A nanobody against a surface-adhesin protein E-like domain

A phenylalanine sits on a strand of our target, just ahead of a proline and a leucine, in a greasy patch with charged residues nearby. The target is a surface-adhesin protein E-like domain-containing protein from Neisseriaceae, and our binder is a nanobody. Plausible as they may look, all the structures and binding effects here are computed, not measured.

Here is the target: MKNRILLSLCLASTPVLADNWLVYEDGAALQLAIDPASIWRENGRIHFVNQERFTLRQKDAKLGISYHIRRLSGWADCSKYQYVFVGANFYTASGRNVYTQMFPLPEYDWAWQPVDQGSVAAAMMREVCRLGRTAQSKKIQ

And here is the starting nanobody: QVQLVESGGGLVQVGGSLRLSCVVSGSFSKYASMGWYRQAPGKRREMVADIQPGGLEFYAGSVKGRFTISRDNAKKTSYLQMNNVKPEDTGVYYCRLVGKKEYWGQGTQVTVSS

Folding the sequences together gives this model.
Amino acid sequence: MKNRILLSLCLASTPVLADNWLVYEDGAALQLAIDPASIWRENGRIHFVNQERFTLRQKDAKLGISYHIRRLSGWADCSKYQYVFVGANFYTASGRNVYTQMFPLPEYDWAWQPVDQGSVAAAMMREVCRLGRTAQSKKIQ
Amino acid sequence: QVQLVESGGGLVQVGGSLRLSCVVSGSFSKYASMGWYRQAPGKRREMVADIQPGGLEFYAGSVKGRFTISRDNAKKTSYLQMNNVKPEDTGVYYCRLVGKKEYWGQGTQVTVSS
């Protein structure tokens, strides 16, 4: 009578790095990260994408959506140490896009935000400006 | 000269609701961001909520889902609707306007009683 040993393959859960995101804040309810691939220089500013990943499903009553992930497109002025967000994409936990919000304002009208000491924005700007020092300029073809 | 005047603060019971208003006098741009900050005794002033031109909203994790920021550009006013308030919401609430320049209000006290 041959005993068969059932080998259960335990898949080791690897850390989920969604699209090589650089995490700069990691809390129980919210993770914040920068997409290094979104970094480029244009007209003396640094383009970036900031991701908010929520542990719990978020609802936005004004937009009529539910989401786990909000990705914010923005610009950093690393010489003046200011930033601005110009668009948002909202996703389910599985990464399906559920809403895109664009702010069709000319650059002249952007509300550049100062960076408060010790804030989450200060942590964000440290990473964006660090990555921006070696980033490629966006080429116009 | 730009001035920001907060109103609507006061005493509110735990679990209750309160609405703060911030009126801008003087020059106002619909392209400025409008925000609410708070300071509890012995703590640093912290962001509570911010609303950008175009309607993008930001909230501190501790208030998201309970507080709602809005703006009425015709009235030069931002609002903070505070629902299901907690004792840790106690503090002085400051309005902030950020456009070409940055402006702060003088603050309004919110006290959450148990």

Numbering runs sequentially along each chain, with no antibody scheme, so that phenylalanine is target F103. Mutations are always in the nanobody, and each trial is compared with the parent, the best design so far.

We begin with Q52→R in CDR2 and G99→Q in CDR3. Q52 only grazes target Q113, and G99 has no steady contact. Predicted affinity falls sharply. No reliable pose emerges, so we cannot tell which larger side chain is responsible.

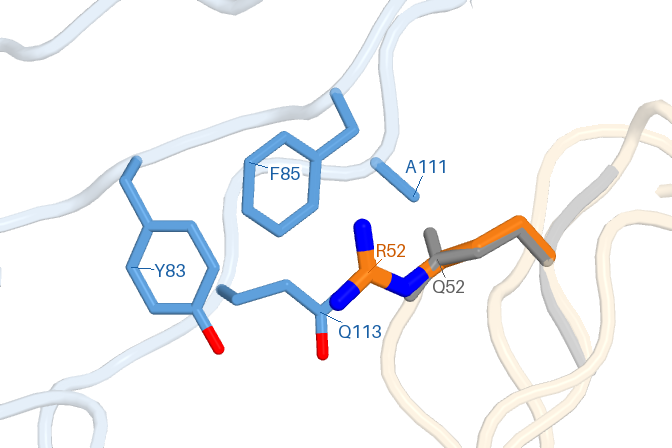
Q52→R, overlaid on the parent's pose near target F85, A111 and Q113, with the old side chain gray, the new one orange and target residues blue. These views use one predicted model apiece and draw its polar contacts as dashes; the text follows the consensus of the predictions, so the two can differ.

Next come G55→F and F58→Y, both in CDR2. G55 brushes target Q101 and F103, while F58 rests on target L72 and F85. Again predicted affinity falls a long way, and the complex cannot be placed with confidence. A ring replacing glycine may crowd the loop, or the added hydroxyl may suit a greasy surface poorly.

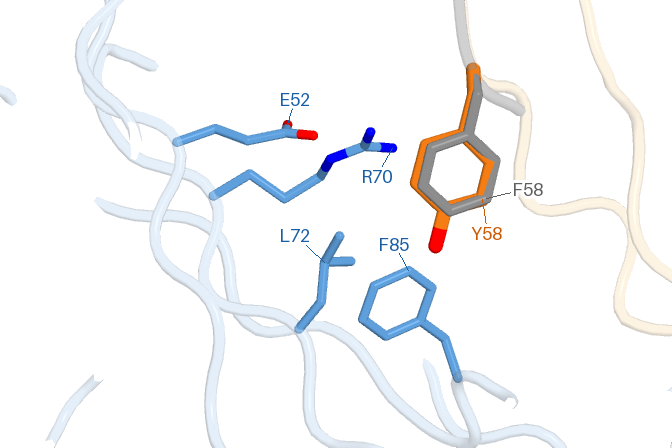
F58→Y, overlaid on the parent's pose beside target L72 and F85.

The third trial pairs G54→Y in CDR2 with E102→Q in CDR3. G54 lies lightly against target Q101 and F103, and E102 hardly reaches target P114. Predicted affinity rises, and both mutations enter the parent. Y54 spreads over target F103, P104 and L105, whereas Q102 remains marginal. Burying that patch under a ring is the likelier explanation, although the pair is not separated here.

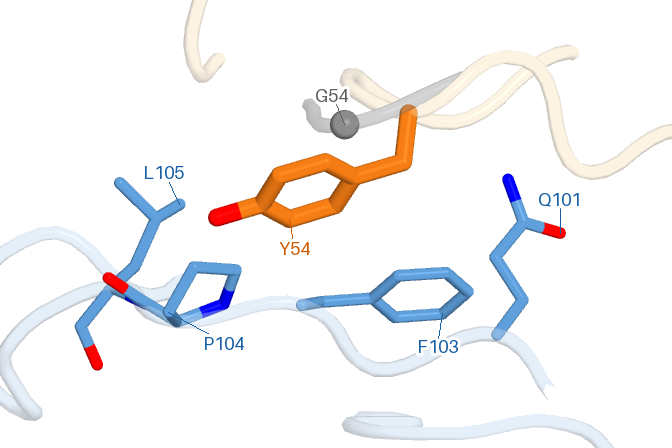
G54→Y with target Q101, F103, P104 and L105.

Now we try L56→Y and F58→L. In CDR2, L56 leans on target R70, L72 and F103, and F58 covers target L72 and F85. The result is a large fall in predicted affinity, with no dependable pose. Tyrosine may be too big for the leucine's space, but either change could contribute.

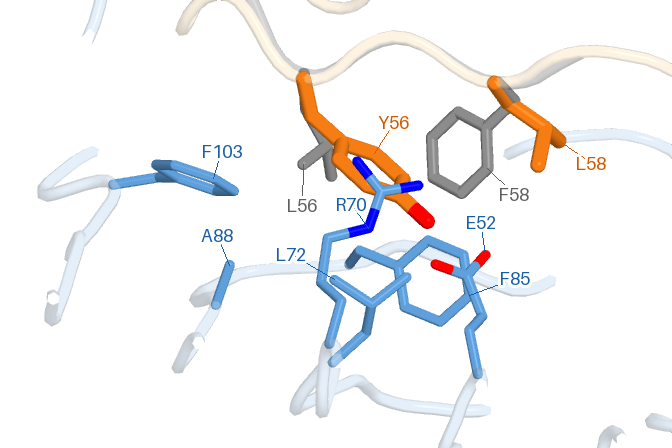
L56→Y and F58→L, overlaid on the parent's pose around target R70, L72, F85 and F103.

L56→V, on its own, shortens the side chain that touches target R70, L72 and F103. Predicted affinity falls steeply. Valine keeps only the F103 contact, which suggests that hydrophobicity is not enough and that the position needs leucine's reach.

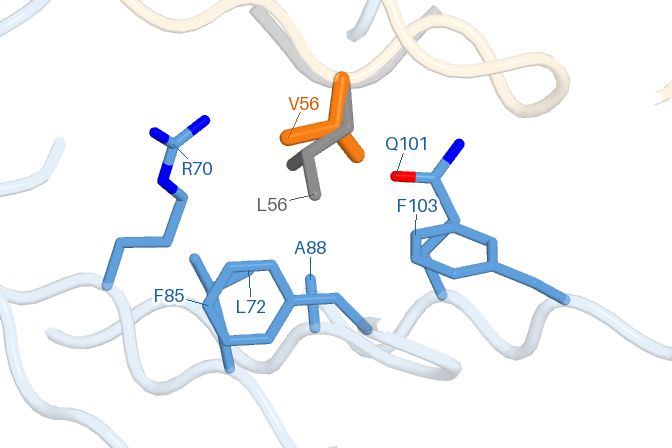
L56→V near target R70, L72 and F103.

Then E57→S in CDR2 is combined with F58→L. The backbone of E57 hydrogen-bonds to target R70, and F58 lies on target L72 and F85. Predicted affinity falls heavily, and the pose is uncertain. Serine could still make a backbone bond, so that contact offers no explanation, though losing a negative charge near target K62 might.

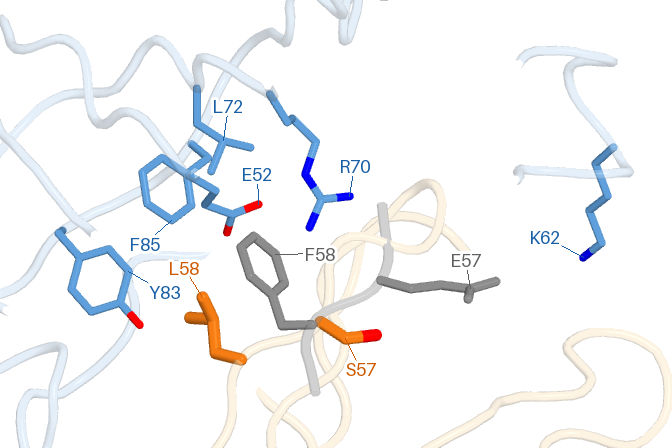
E57→S and F58→L among target K62, R70, L72 and F85.

With Y54→W, we enlarge the ring that covers target F103, P104 and L105. Down goes predicted affinity, by a wide margin. No convincing complex forms in the model, perhaps because the broader indole cannot settle where tyrosine does.

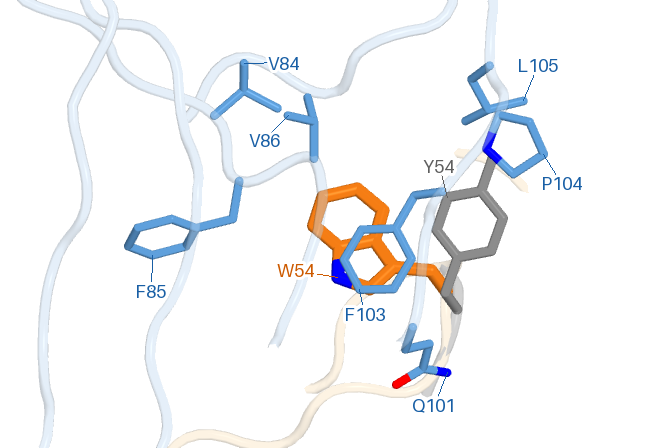
Y54→W, overlaid on the parent's pose by target F103, P104 and L105.

The eighth trial brings P53→I in CDR2 together with F58→L. In this parent P53 has no steady contact, and F58 still sits on target L72 and F85. Predicted affinity rises, and we carry both forward. I53 nestles against target F103 and L105, and L58 keeps only target F85. Nearby, L56 gains target F85 and lets go of target R70. Fuller coverage of the hydrophobic patch plausibly accounts for the gain.

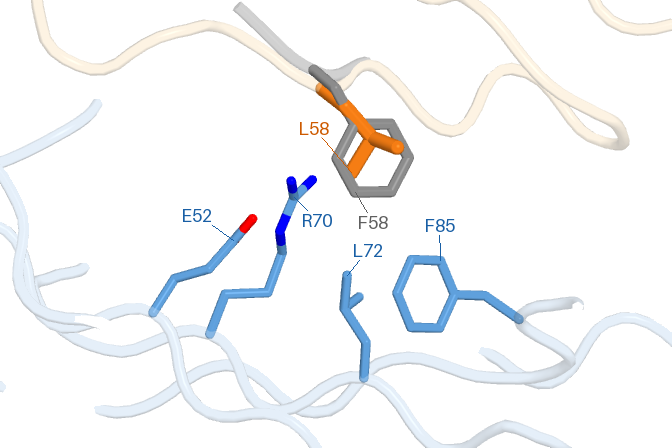
F58→L beside target L72 and F85.

I53→R and G99→S follow. I53 lies against target F103 and L105, and G99 skims target A111. There is a sharp fall in predicted affinity. R53 touches target L105 and W110 and bonds to the backbone of target D109, but it leaves F103. S99 stays peripheral, and the salt bridge to target D116 passes from the binder's R96 to its R45. The new polar contacts may be poor compensation for isoleucine's packing, though S99 could share the blame.

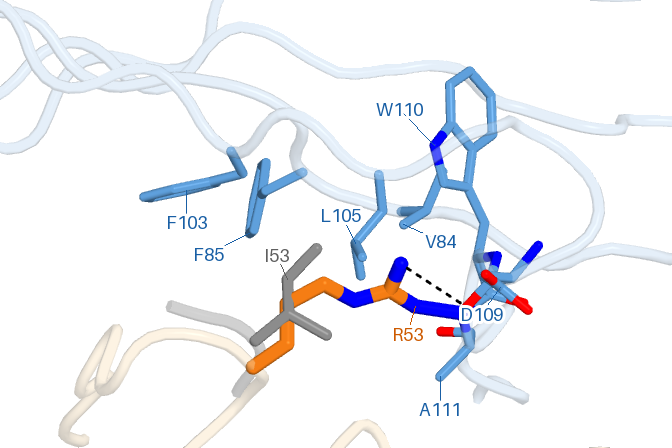
I53→R with target F103, L105, D109 and W110.

Consider next Y54→I with L56→Y. Y54 covers target F103, P104 and L105 and now also hydrogen-bonds to the P104 backbone, while L56 contacts target F85 and F103. Predicted affinity falls far below the parent's, and no pose can be trusted. Both side chains change shape over the same patch, so either could spoil the fit.

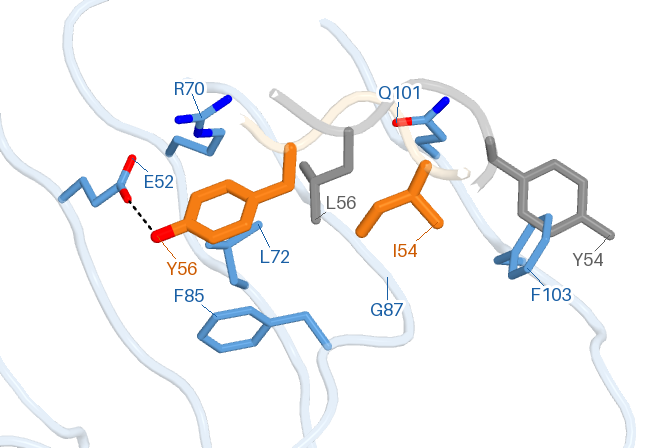
Y54→I and L56→Y near target L72, F85 and F103.

L58→F restores the original ring where leucine touches target F85. Predicted affinity holds about level, and the parent keeps leucine. F58 regains target L72, while L56 loses target F85, apparently an even trade. Since either residue serves here, the gain in the eighth trial probably comes from I53.

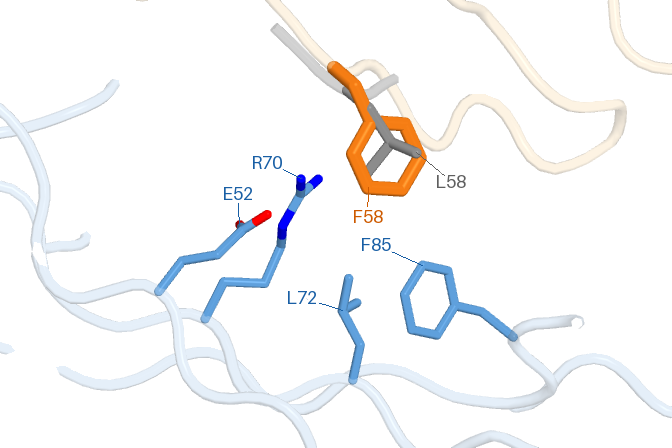
L58→F against target L72 and F85.

Moving to CDR1, we make Y31→W and S33→Y. Y31 rests on target L105 and D109, and S33 hydrogen-bonds to target Q113. This brings a steep fall in predicted affinity and leaves the pose unresolved. Both replacements add bulk, which this edge of the interface may not accommodate.

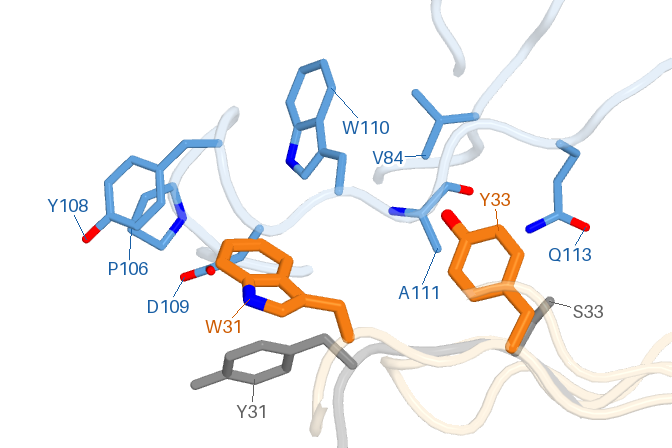
Y31→W and S33→Y, overlaid on the parent's pose near target D109, A111 and Q113.

Q102→L changes a residue that just brushes target P114. Predicted affinity falls, though less dramatically. Leucine does pack against the proline, but the binder's R96 shifts toward target Q113 and P114 and gives up its salt bridge to target D116. With no replacement for that bridge, the extra packing may not pay its way.

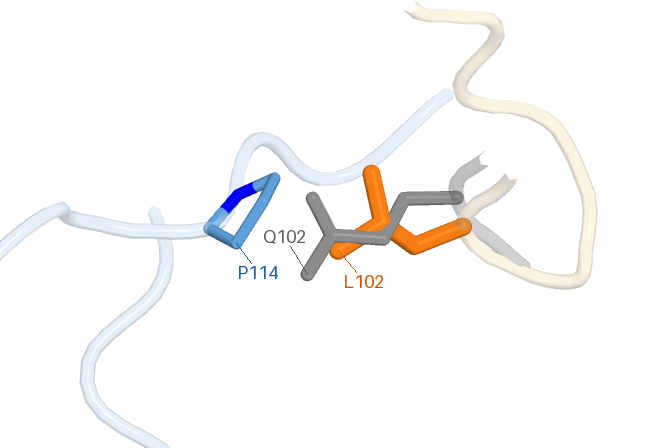
Q102→L next to target P114.

Y54→S removes the ring that spans target F103, P104 and L105, along with the residue making the bond to the P104 backbone. The fall in predicted affinity is large. Serine touches only F103, and the binder's V98 loses target Q113. This single mutation supports the idea that tyrosine's broad surface matters.

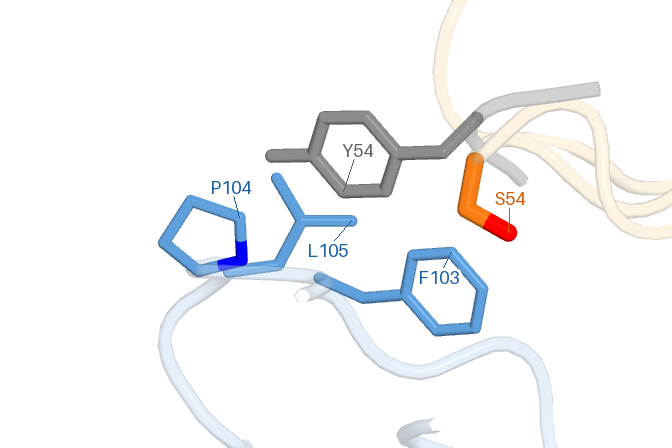
Y54→S with target F103, P104 and L105.

Now take Y31→W with L58→I. Y31 contacts target L105 and D109, and L58 contacts target F85. Predicted affinity falls markedly. W31 retains L105 but loses D109, while I58 still reaches F85. The lost contact casts suspicion on tryptophan, though isoleucine's branching could also fit poorly.

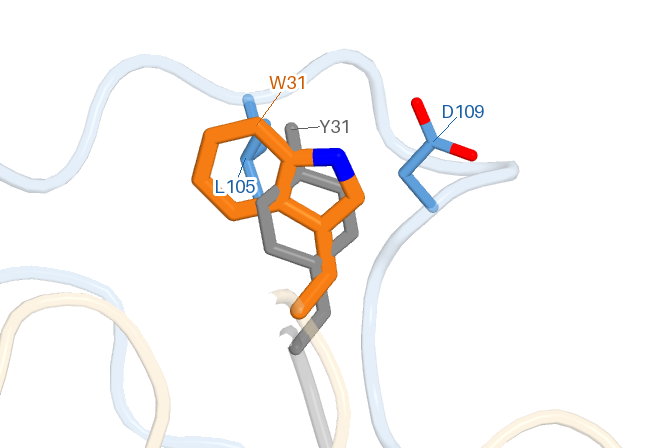
Y31→W beside target L105 and D109.

Y31→R comes paired with R96→K in CDR3. Y31 lies across target L105 and D109, and R96 forms a salt bridge with target D116. Predicted affinity falls a great deal. R31 makes a salt bridge with D109, and K96 keeps the one to D116. However, R31 misses L105, the binder's V98 loses target Q113, and its K100 loses a bond to the target Y108 backbone. Matching charges seems insufficient when the surrounding fit loosens.

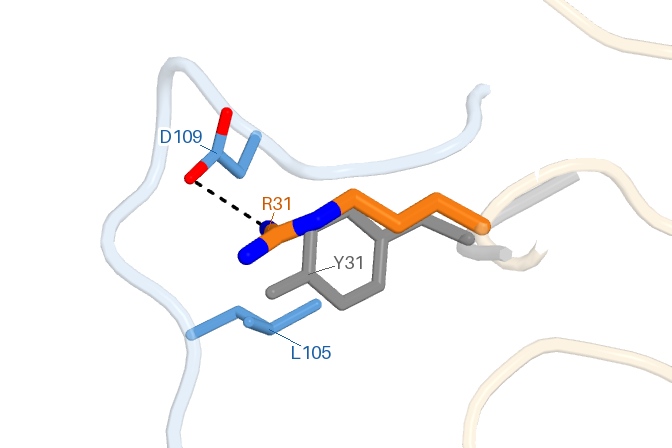
Y31→R beside target L105 and D109.

We turn to Y54→F and L58→K. Y54 packs across target F103, P104 and L105 and bonds to the P104 backbone, and L58 meets target F85. Predicted affinity again falls sharply, without a credible pose. The missing hydroxyl could matter, as could a charge placed against an aromatic surface, and this trial cannot distinguish them.

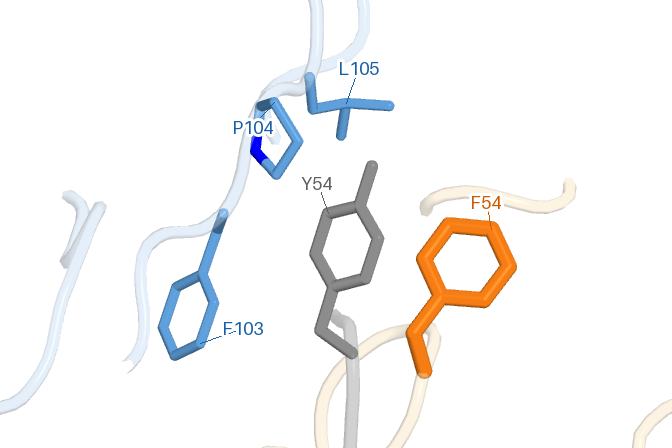
Y54→F, overlaid on the parent's pose by target F103, P104 and L105.

G99→D puts an acid where glycine barely meets target A111. Predicted affinity rises, and the mutation is kept. D99 itself hardly touches the target. Instead, R96 trades its salt bridge for hydrogen bonds to target Q113 and the P114 backbone, while the framework's R45 takes over target D116. Aspartate may help organize this polar network, but a similar exchange accompanies the fall in the ninth trial, so contacts alone do not explain the gain.

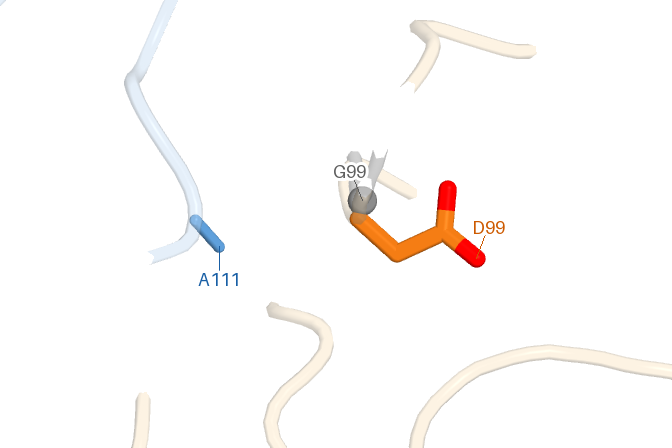
G99→D near target A111.

That gives us the best design overall, carrying P53→I, G54→Y, F58→L, G99→D and E102→Q. Its predicted affinity is far above that of the start, and its interface is modelled with confidence.

Its sequence is: QVQLVESGGGLVQVGGSLRLSCVVSGSFSKYASMGWYRQAPGKRREMVADIQIYGLELYAGSVKGRFTISRDNAKKTSYLQMNNVKPEDTGVYYCRLVDKKQYWGQGTQVTVSS

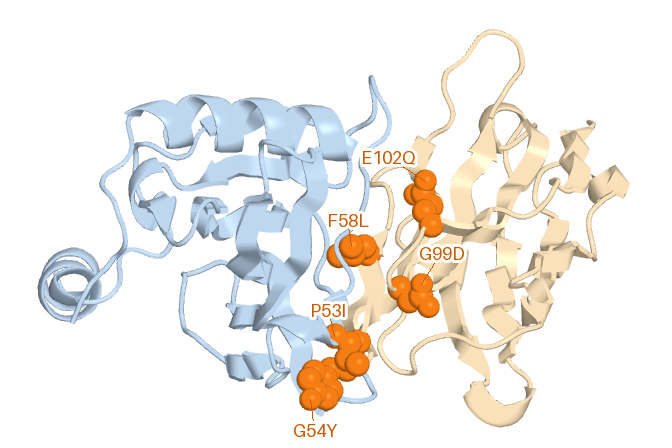
The final complex, with the target pale blue, the nanobody pale orange and side chains that differ from the start as orange spheres.

So what does this target want? The predictions favor a closely fitted hydrophobic CDR2 over target L72, F85, F103, P104 and L105. That means isoleucine at binder position 53, tyrosine at 54, leucine at 56, and leucine or phenylalanine at 58. Shape counts, since both tryptophan and serine at 54 lower predicted affinity, as does valine at 56.

Around that core, the predictions favor keeping the binder's Y31 on target L105 and D109, its S33 and R96 bonded to target Q113, its E57 by target K62 and R70, and an arginine paired with target D116. In CDR3 they prefer aspartate to glycine at 99 and glutamine to leucine at 102. Although the evidence comes from paired mutations, they also caution against extra bulk in CDR1 and against exchanging hydrophobic packing for charged side chains, even when a new hydrogen bond or salt bridge appears.